Q: What surface does the binder cover? The target is the threonine/serine exporter-like N-terminal domain-containing protein from Bacilli: MDESRELNAVIDVIMLAGTILLKSGSEIYRVEDTMIRIAHSQGIVDCNVLAMPAAIFFSIENTNISRMKRVTSSSYNIEKVCDVNQVSRELVGGQIDLSTAFERLKEIRNQALPYTKFQVTIAATLSAPFFSIMFGGNTYDAFGAAIATLLGFLFLSM
The starting design is a 64-residue minibinder: DELLELRAIQVLQAKRWIDENGGSPSATEFVERAKRRVVRVAERRARRGSPRAERVVDVFQPNW

Folding the sequences together gives this model.
């Protein structure tokens, strides 16, 4: 078997899973943790993952192997996060192979949002400009914007 | 359960905003407390068999 092809297949699955999670709104440390768990299950123990809001980096220690994927948009989709988690658990547990995992991840990536969740996602996305508008000064202005968003949580809870 | 999902999404948005822009320790802790509250409610409703609540739990605390 071509080991280079096998390694690229593993890296493709890792990057696709991480990209879907990041785009769907998963917590950044969860994105990194999931990617690392997949890598470890496939024999890549010495790896580094750095997830940022706009990009994901993956590298293997003591090699010249690295991947970067720019993530240019996000939509919050709890179902996609759960679906990726399930594929990841099945792959790590040995219940499916890499090719099956990759195909399932591609299907998850291509899923359209349900209409009602599309409305919630649009409302959530429009909240980000309020953070940017409050971003006129130093940390004080950023803190005020964060408080306003958190007060929105309380209002919707009531 | 749709409100529970909305609250979960709002927690995720707040965390993403803090990751993008930086946040004070108090703002970060407030969001973490909000996350814990959402997870607590979701766990309770998941025990009653709510599939939406189970998904919220899995988003924040996936089983491996």
């Amino acid at each position: 078997m071509d080991e280079s092809r096998e390694l690229n297949a593993v890296i493709d699955v890792i990057m696709l899973a991480g990209t879907i999670l990041l785009k769907s709104g998963s917590e950044i440390y969860r994105v990194e943790d999931t990617m690392i768990r997949i890598a470890h299950s496939q024999g890549i123990v010495d790896c580094n993952v750095l997830a940022m809001p706009a990009a994901i980096f993956f590298s293997i220690e003591n090699t010249n192997i690295s991947r970067m994927k720019r993530v240019t948009s996000s939509s919050y989709n709890i179902e996609k996060v759960c679906d990726v988690n399930q594929v990841s658990r099945e792959l790590v547990g040995g219940q499916i192979d890499l090719s099956t995992a990759f195909e399932r991840l591609k299907e998850i990536r291509n899923q359209a949002l349900p209409y009602t969740k599309f409305q919630v996602t649009i409302a959530a996305t429009l909240s980000a400009p309020f953070f940017s508008i409050m971003f006129g000064g130093n940390t004080y202005d950023a803190f005020g914007a964060a408080i306003a968003t958190l007060l929105g949580f309380l209002f919707l809870s009531m | 359960d749709e409100l529970l999902e909305l609250r979960a999404i709002q927690v995720l948005q707040a965390k993403r905003w803090i990751d993008e822009n930086g946040g004070s320790p108090s703002a970060t802790e407030f969001v973490e407390r909000a996350k814990r509250r959402v997870v607590r409610v979701a766990e309770r409703r998941a025990r009653r068999g709510s599939p939406r609540a189970e998904r919220v739990v899995d988003v924040f605390q996936p089983n491996w």

A: A mostly helical surface, with a greasy patch around the target's Tyr76, Ile78 and Val81 and charged residues nearby, including Glu27, Glu79, Arg89 and Lys117. The binder meets it mainly through its first and third helices and its tail. All structures and binding changes here are computed, not measured.

Q: Does the first step, R7G, loosen the binder's hold?

A: Yes, the predicted hold is weaker. Neither arginine nor glycine at this first-helix position makes steady contact, yet the pose shifts. Contacts don't explain the loss, though glycine may make the helix less stable.

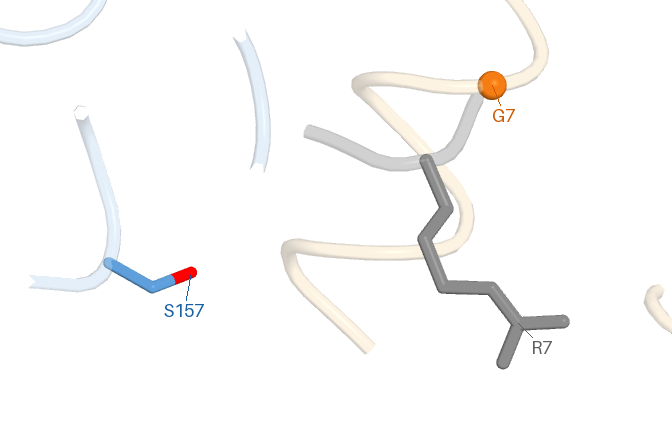
R7G near the target's Ser157, with the old side chain gray, the new one orange and target residues blue. These views use one predicted model apiece and draw its polar contacts as dashes; a bond that most other predictions lack is treated as absent in the text.

Q: Do Q10E, K15A and F60D give better affinity than the running best?

A: No, far poorer predicted affinity, with no reliable pose. The binder's Gln10 has no steady partner, but its Lys15 and Phe60 both lie against the target's Glu27, the lysine forming a salt bridge. Removing that positive charge and adding acid nearby plausibly hurts, though the swaps aren't separated.

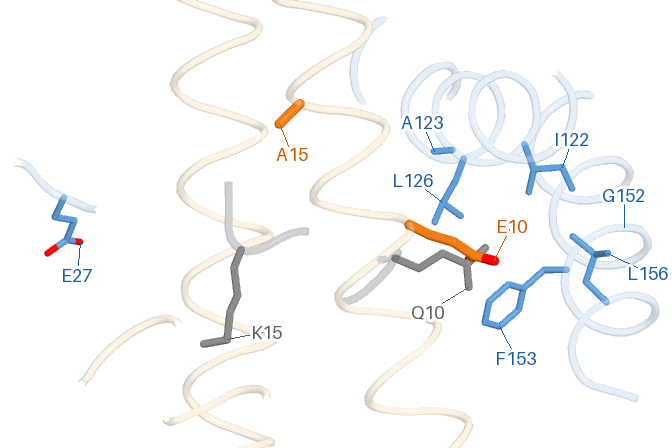
Q10E and K15A, with target residues including Glu27, Leu126 and Phe153.

Q: Characterise the outcome of R7F with Q10F.

A: Impaired binding is predicted. Replacing residues without steady contacts, the binder's Phe7 meets the target's Gly152 and Leu156, while Phe10 grazes the target's Phe131. The pose shifts, so the rings may win these contacts at the expense of the overall fit.

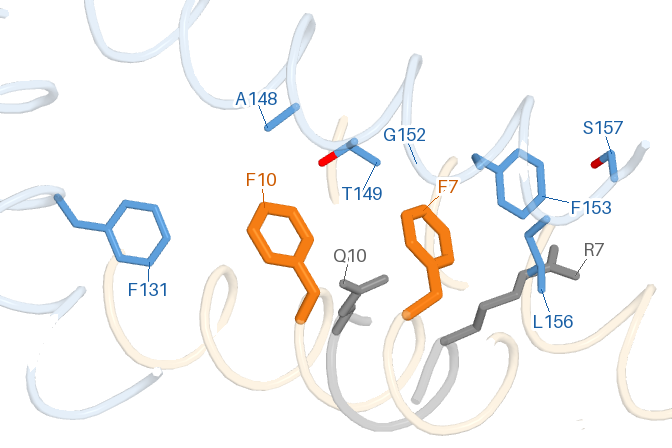
R7F and Q10F, with target residues including Phe131, Gly152 and Leu156.

Q: What are A8I, K35S and D58A likely to do?

A: Likely diminish binding greatly, and no dependable pose emerges. The binder's Ala8 only brushes the target's Ile78. Its second-helix Lys35 pairs with the target's Glu27 and hydrogen-bonds to Tyr29, while its third-helix Asp58 does likewise with the target's Arg89 and Asn85. Serine and alanine cannot form salt bridges, which may account for the loss.

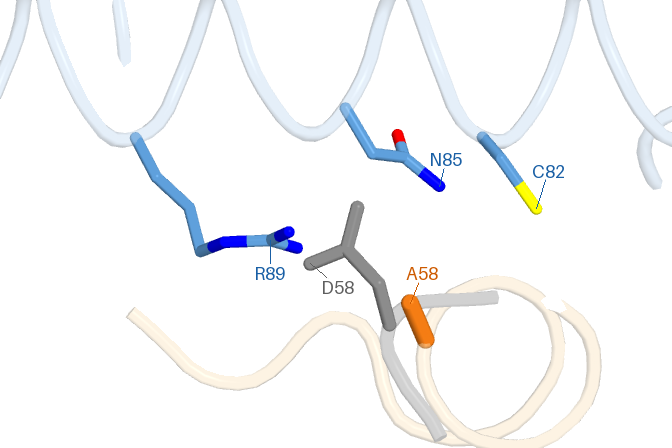
D58A, with the target's Cys82, Asn85 and Arg89.

Q: Does the Q10L variant enhance binding?

A: No, predicted binding is essentially unaltered. Leucine skims the target's Phe131 where glutamine had no steady contact, apparently too lightly to matter. The starting design remains the running best.

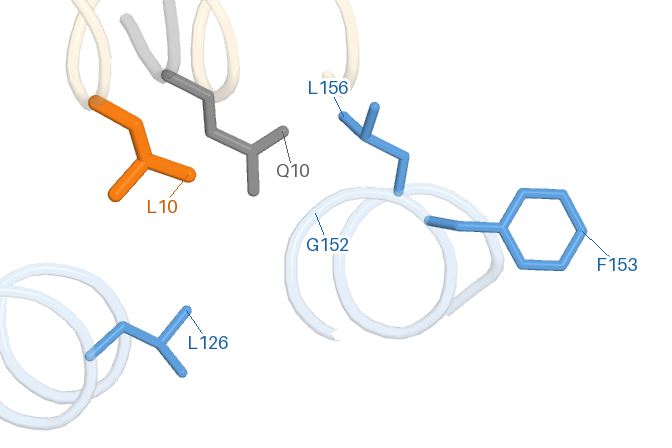
Q10L, with the target's Leu126, Gly152, Phe153 and Leu156.

Q: Do E5V, L6I and V59F reduce the hold?

A: Yes, the modelled hold drops sharply, leaving the pose uncertain. The binder's Glu5 rests on the target's Ile78 and pairs with Lys117, and its Leu6 grazes the target's Val120. Its Val59 nestles against the target's Ile78 and Val81. A lost salt bridge or an oversized ring could each be responsible.

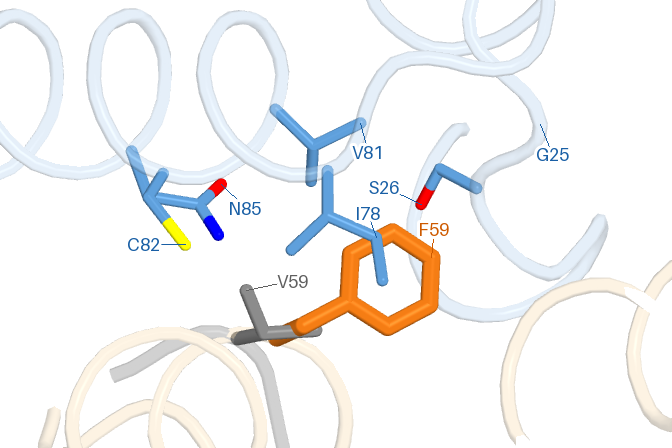
V59F, with target residues including Ile78, Val81 and Cys82.

Q: Do F30H, V56P and D58E give better affinity?

A: No, much poorer computed affinity, without a credible pose. The binder's Phe30 has no steady target contact, and its Val56 just reaches the target's Ile78. Proline could break the third helix, while glutamate keeps the charge of the binder's Asp58 but may be too long for the target's Asn85 and Arg89.

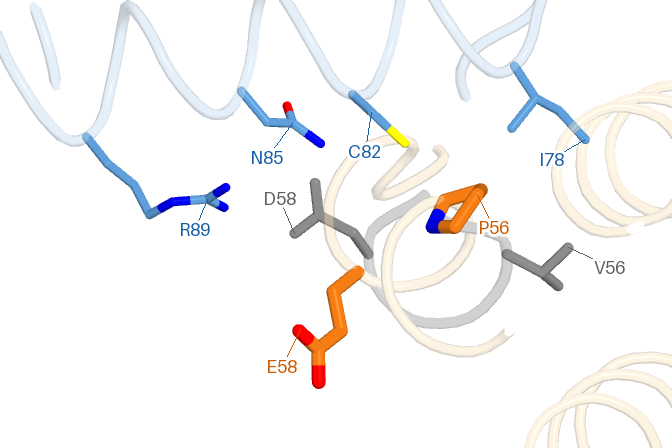
D58E and V56P laid onto the earlier pose, with the target's Ile78, Cys82, Asn85 and Arg89.

Q: Characterise the outcome of R7E with Q10N.

A: Impaired binding, by prediction. Where the old residues had no steady partners, the binder's Glu7 brushes the target's Thr149 and its Asn10 skims the target's Ala124, Ser127 and Phe131. Such faint contacts leave the loss unexplained.

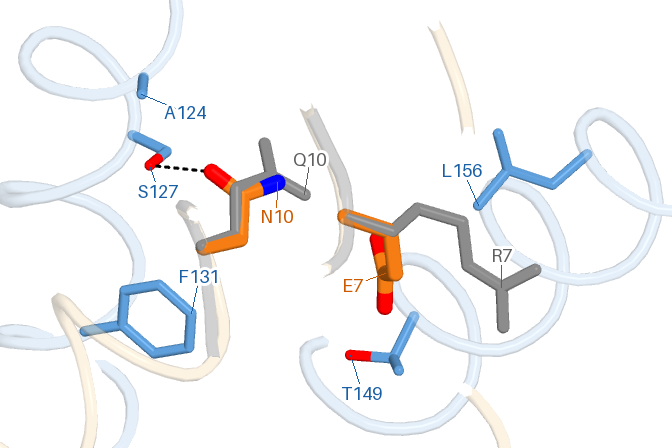
Q10N and R7E, with the old binder laid onto the new pose beside the target's Ala124, Ser127, Phe131 and Thr149.

Q: What are K35V and R55Y likely to do?

A: Likely diminish binding. Valine gives up the binder's Lys35 links to the target's Glu27 and Tyr29. Tyrosine lies against the target's Glu79 and Cys82, as arginine did, but cannot keep the salt bridge to Glu79. The binder's Asp58 also loses its backbone hydrogen bond to the target's Asn85. Lost charge pairing is a plausible cause.

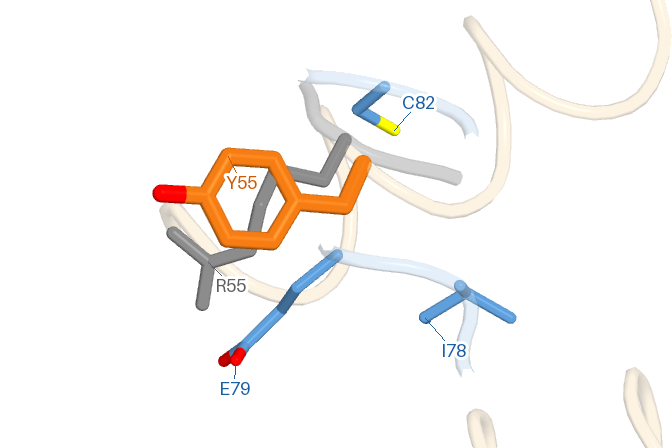
R55Y, with the target's Ile78, Glu79 and Cys82.

Q: Does the variant with A8E and R16E enhance binding?

A: No, it greatly reduces predicted binding, and no trustworthy pose remains. The binder's Arg16 hydrogen-bonds to the backbone of the target's Leu22 and Ser26 and leans on Pro53. Glutamate cannot donate those bonds. The other swap puts a charge by the target's greasy Ile78, which alanine only grazes, so either could contribute.

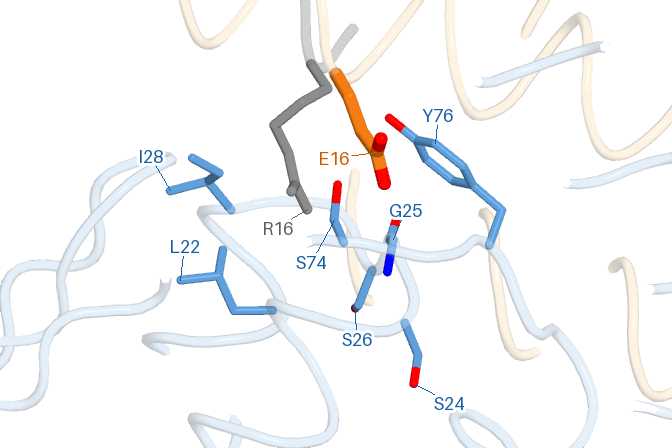
R16E laid onto the earlier pose, with target residues including Leu22, Ser26 and Ser74.

Q: Do E5S, Q13L and S26V loosen the hold?

A: Yes, the predicted hold weakens, and the pose shifts. The binder's Ser5 loses the salt bridge to the target's Lys117 and scarcely reaches Ile78. Its Leu13 keeps the target's Tyr76 and meets Ala123, but lacks glutamine's hydrogen bond to the Ala124 backbone. Binder position 26 has no steady contact either way. The lost polar links may be the cost.

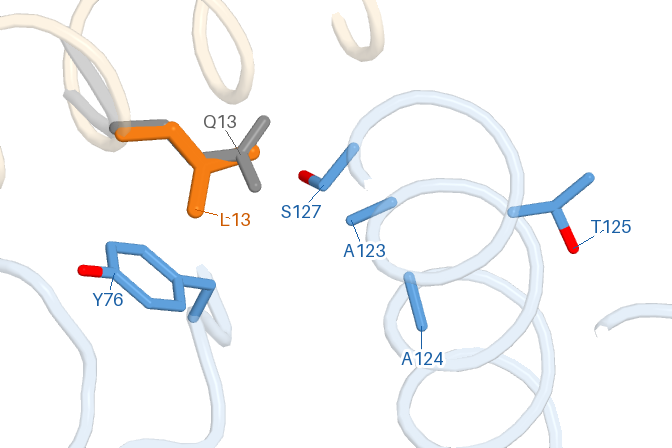
Q13L, with target residues including Tyr76, Ala123 and Ala124.

Q: Do E2H and A27V give better affinity than the running best?

A: Yes, better predicted affinity, so both are carried forward. The binder's His2 brushes the target's Thr116, where glutamate had no steady contact, and its second-helix position 27 has none before or after. The pose shifts, but the contacts offer no clear explanation.

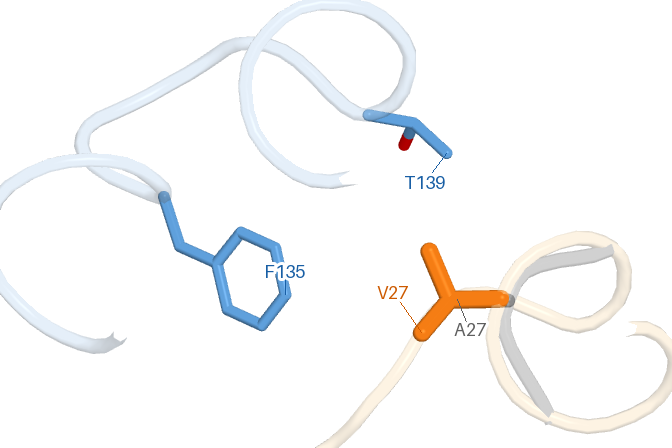
A27V, with the old binder laid onto the new pose beside the target's Phe135 and Thr139.

Q: Characterise the outcome of R7G on this new running best.

A: Impaired binding is predicted again. The binder's Arg7 now grazes the target's Leu154, and glycine loses that touch. Since the swap also hurt without that contact, a floppier helix seems the likelier reason.

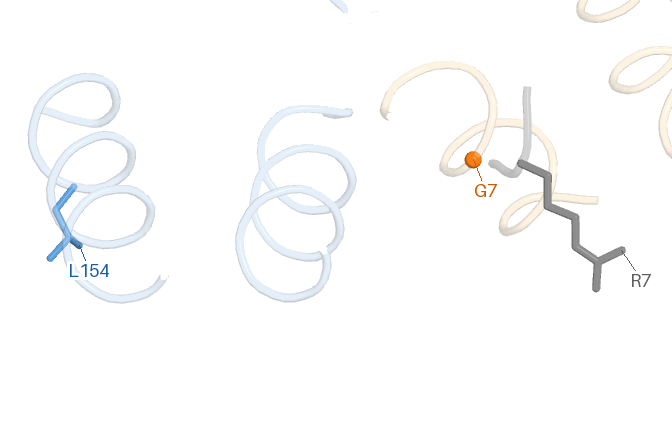
R7G, with the target's Leu154.

Q: What are V41T, R55K and W64T likely to do?

A: Likely enhance binding, and all join the running best. The binder's Arg55 by now touches the target's Cys82 and sits near the like-charged Lys117, without pairing with Glu79. Lysine restores that salt bridge and escapes the repulsion. Thr64 gives up tryptophan's contacts with the target's Thr34, Arg37, Ser88, Arg89 and Val92, but the tail finds others: the binder's Pro62 meets the target's Asn85 and hydrogen-bonds through backbone to Arg89, and its Asn63 meets the target's Arg37. Binder position 41 makes no steady contact. No single swap can be credited.

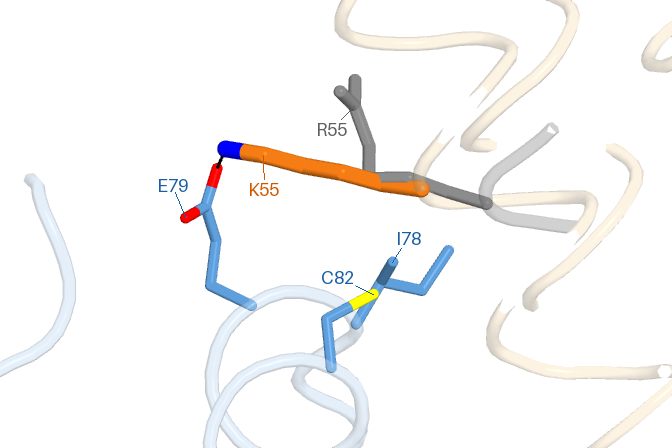
R55K, with the target's Ile78, Glu79 and Cys82.

Q: Does the L3P variant enhance binding?

A: Yes, it enhances predicted binding and is kept. Neither residue steadily touches the target, though the pose shifts. Proline is often tolerated in a helix's first turn, but the contacts don't account for the gain.

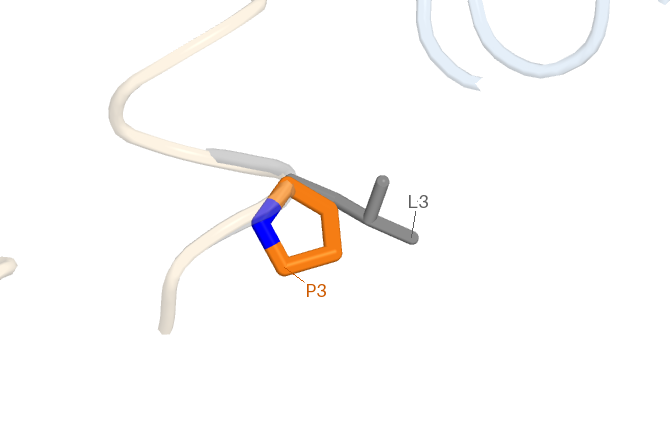
L3P, with the old binder laid onto the new pose and no target residue close enough to draw.

Q: Does Q10D reduce the hold?

A: No, the modelled hold is about the same. Aspartate settles against the target's Ala128 in a shifted pose, where glutamine had no steady partner. As with leucine, the added contact seems to bring little, and the binder keeps Gln10.

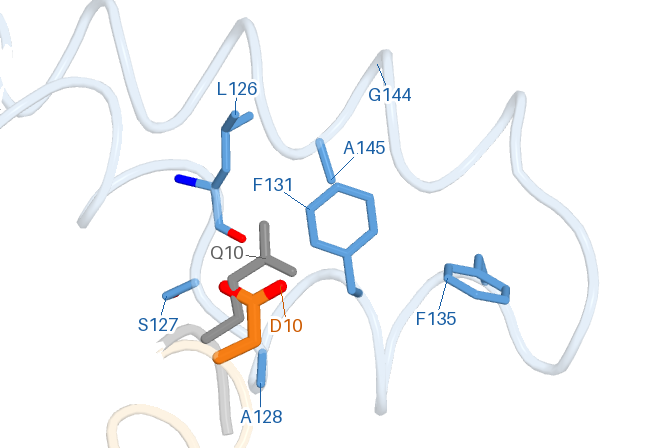
Q10D, with target residues including Ser127, Ala128 and Phe131.

Q: Which design is best overall?

A: The one carrying E2H, L3P, A27V, V41T, R55K and W64T. It is predicted to bind far better than the start, with a confidently modelled interface: DHPLELRAIQVLQAKRWIDENGGSPSVTEFVERAKRRVVRTAERRARRGSPRAEKVVDVFQPNT

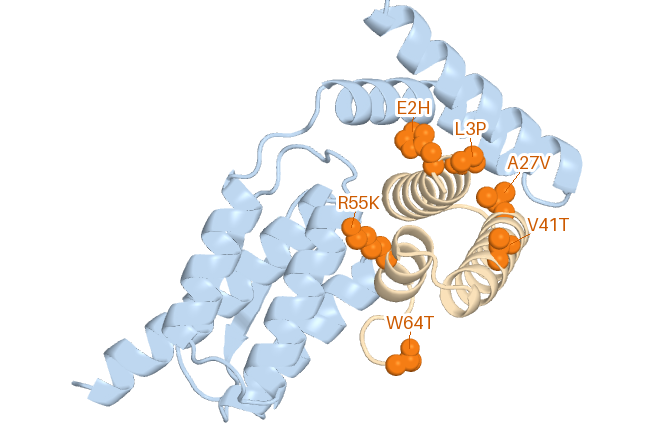
The final complex, with the target pale blue, the binder pale orange and side chains that differ from the start as orange spheres.

Q: What does this target want from a binder?

A: The predictions favor aliphatic side chains at binder positions 9, 12 and 59, covering the target's Tyr76, Ile78 and Val81, with Gln13 alongside. Around them, they favor matched charges: the binder's Lys15 and Lys35 for the target's Glu27, Lys55 for Glu79, Glu5 for Lys117, and Asp58 for Arg89 and Asn85. The binder's Arg16 supplies hydrogen bonds to the target's backbone, while its Phe60, Pro62 and Asn63 reach the target's Arg30, Asp33 and Arg37.

They disfavor glycine at binder position 7, and variants that strip those charges, enlarge Val59 or put proline inside the third helix, though these latter lessons come from combined swaps. Extra contact at binder position 10 brings no predicted gain.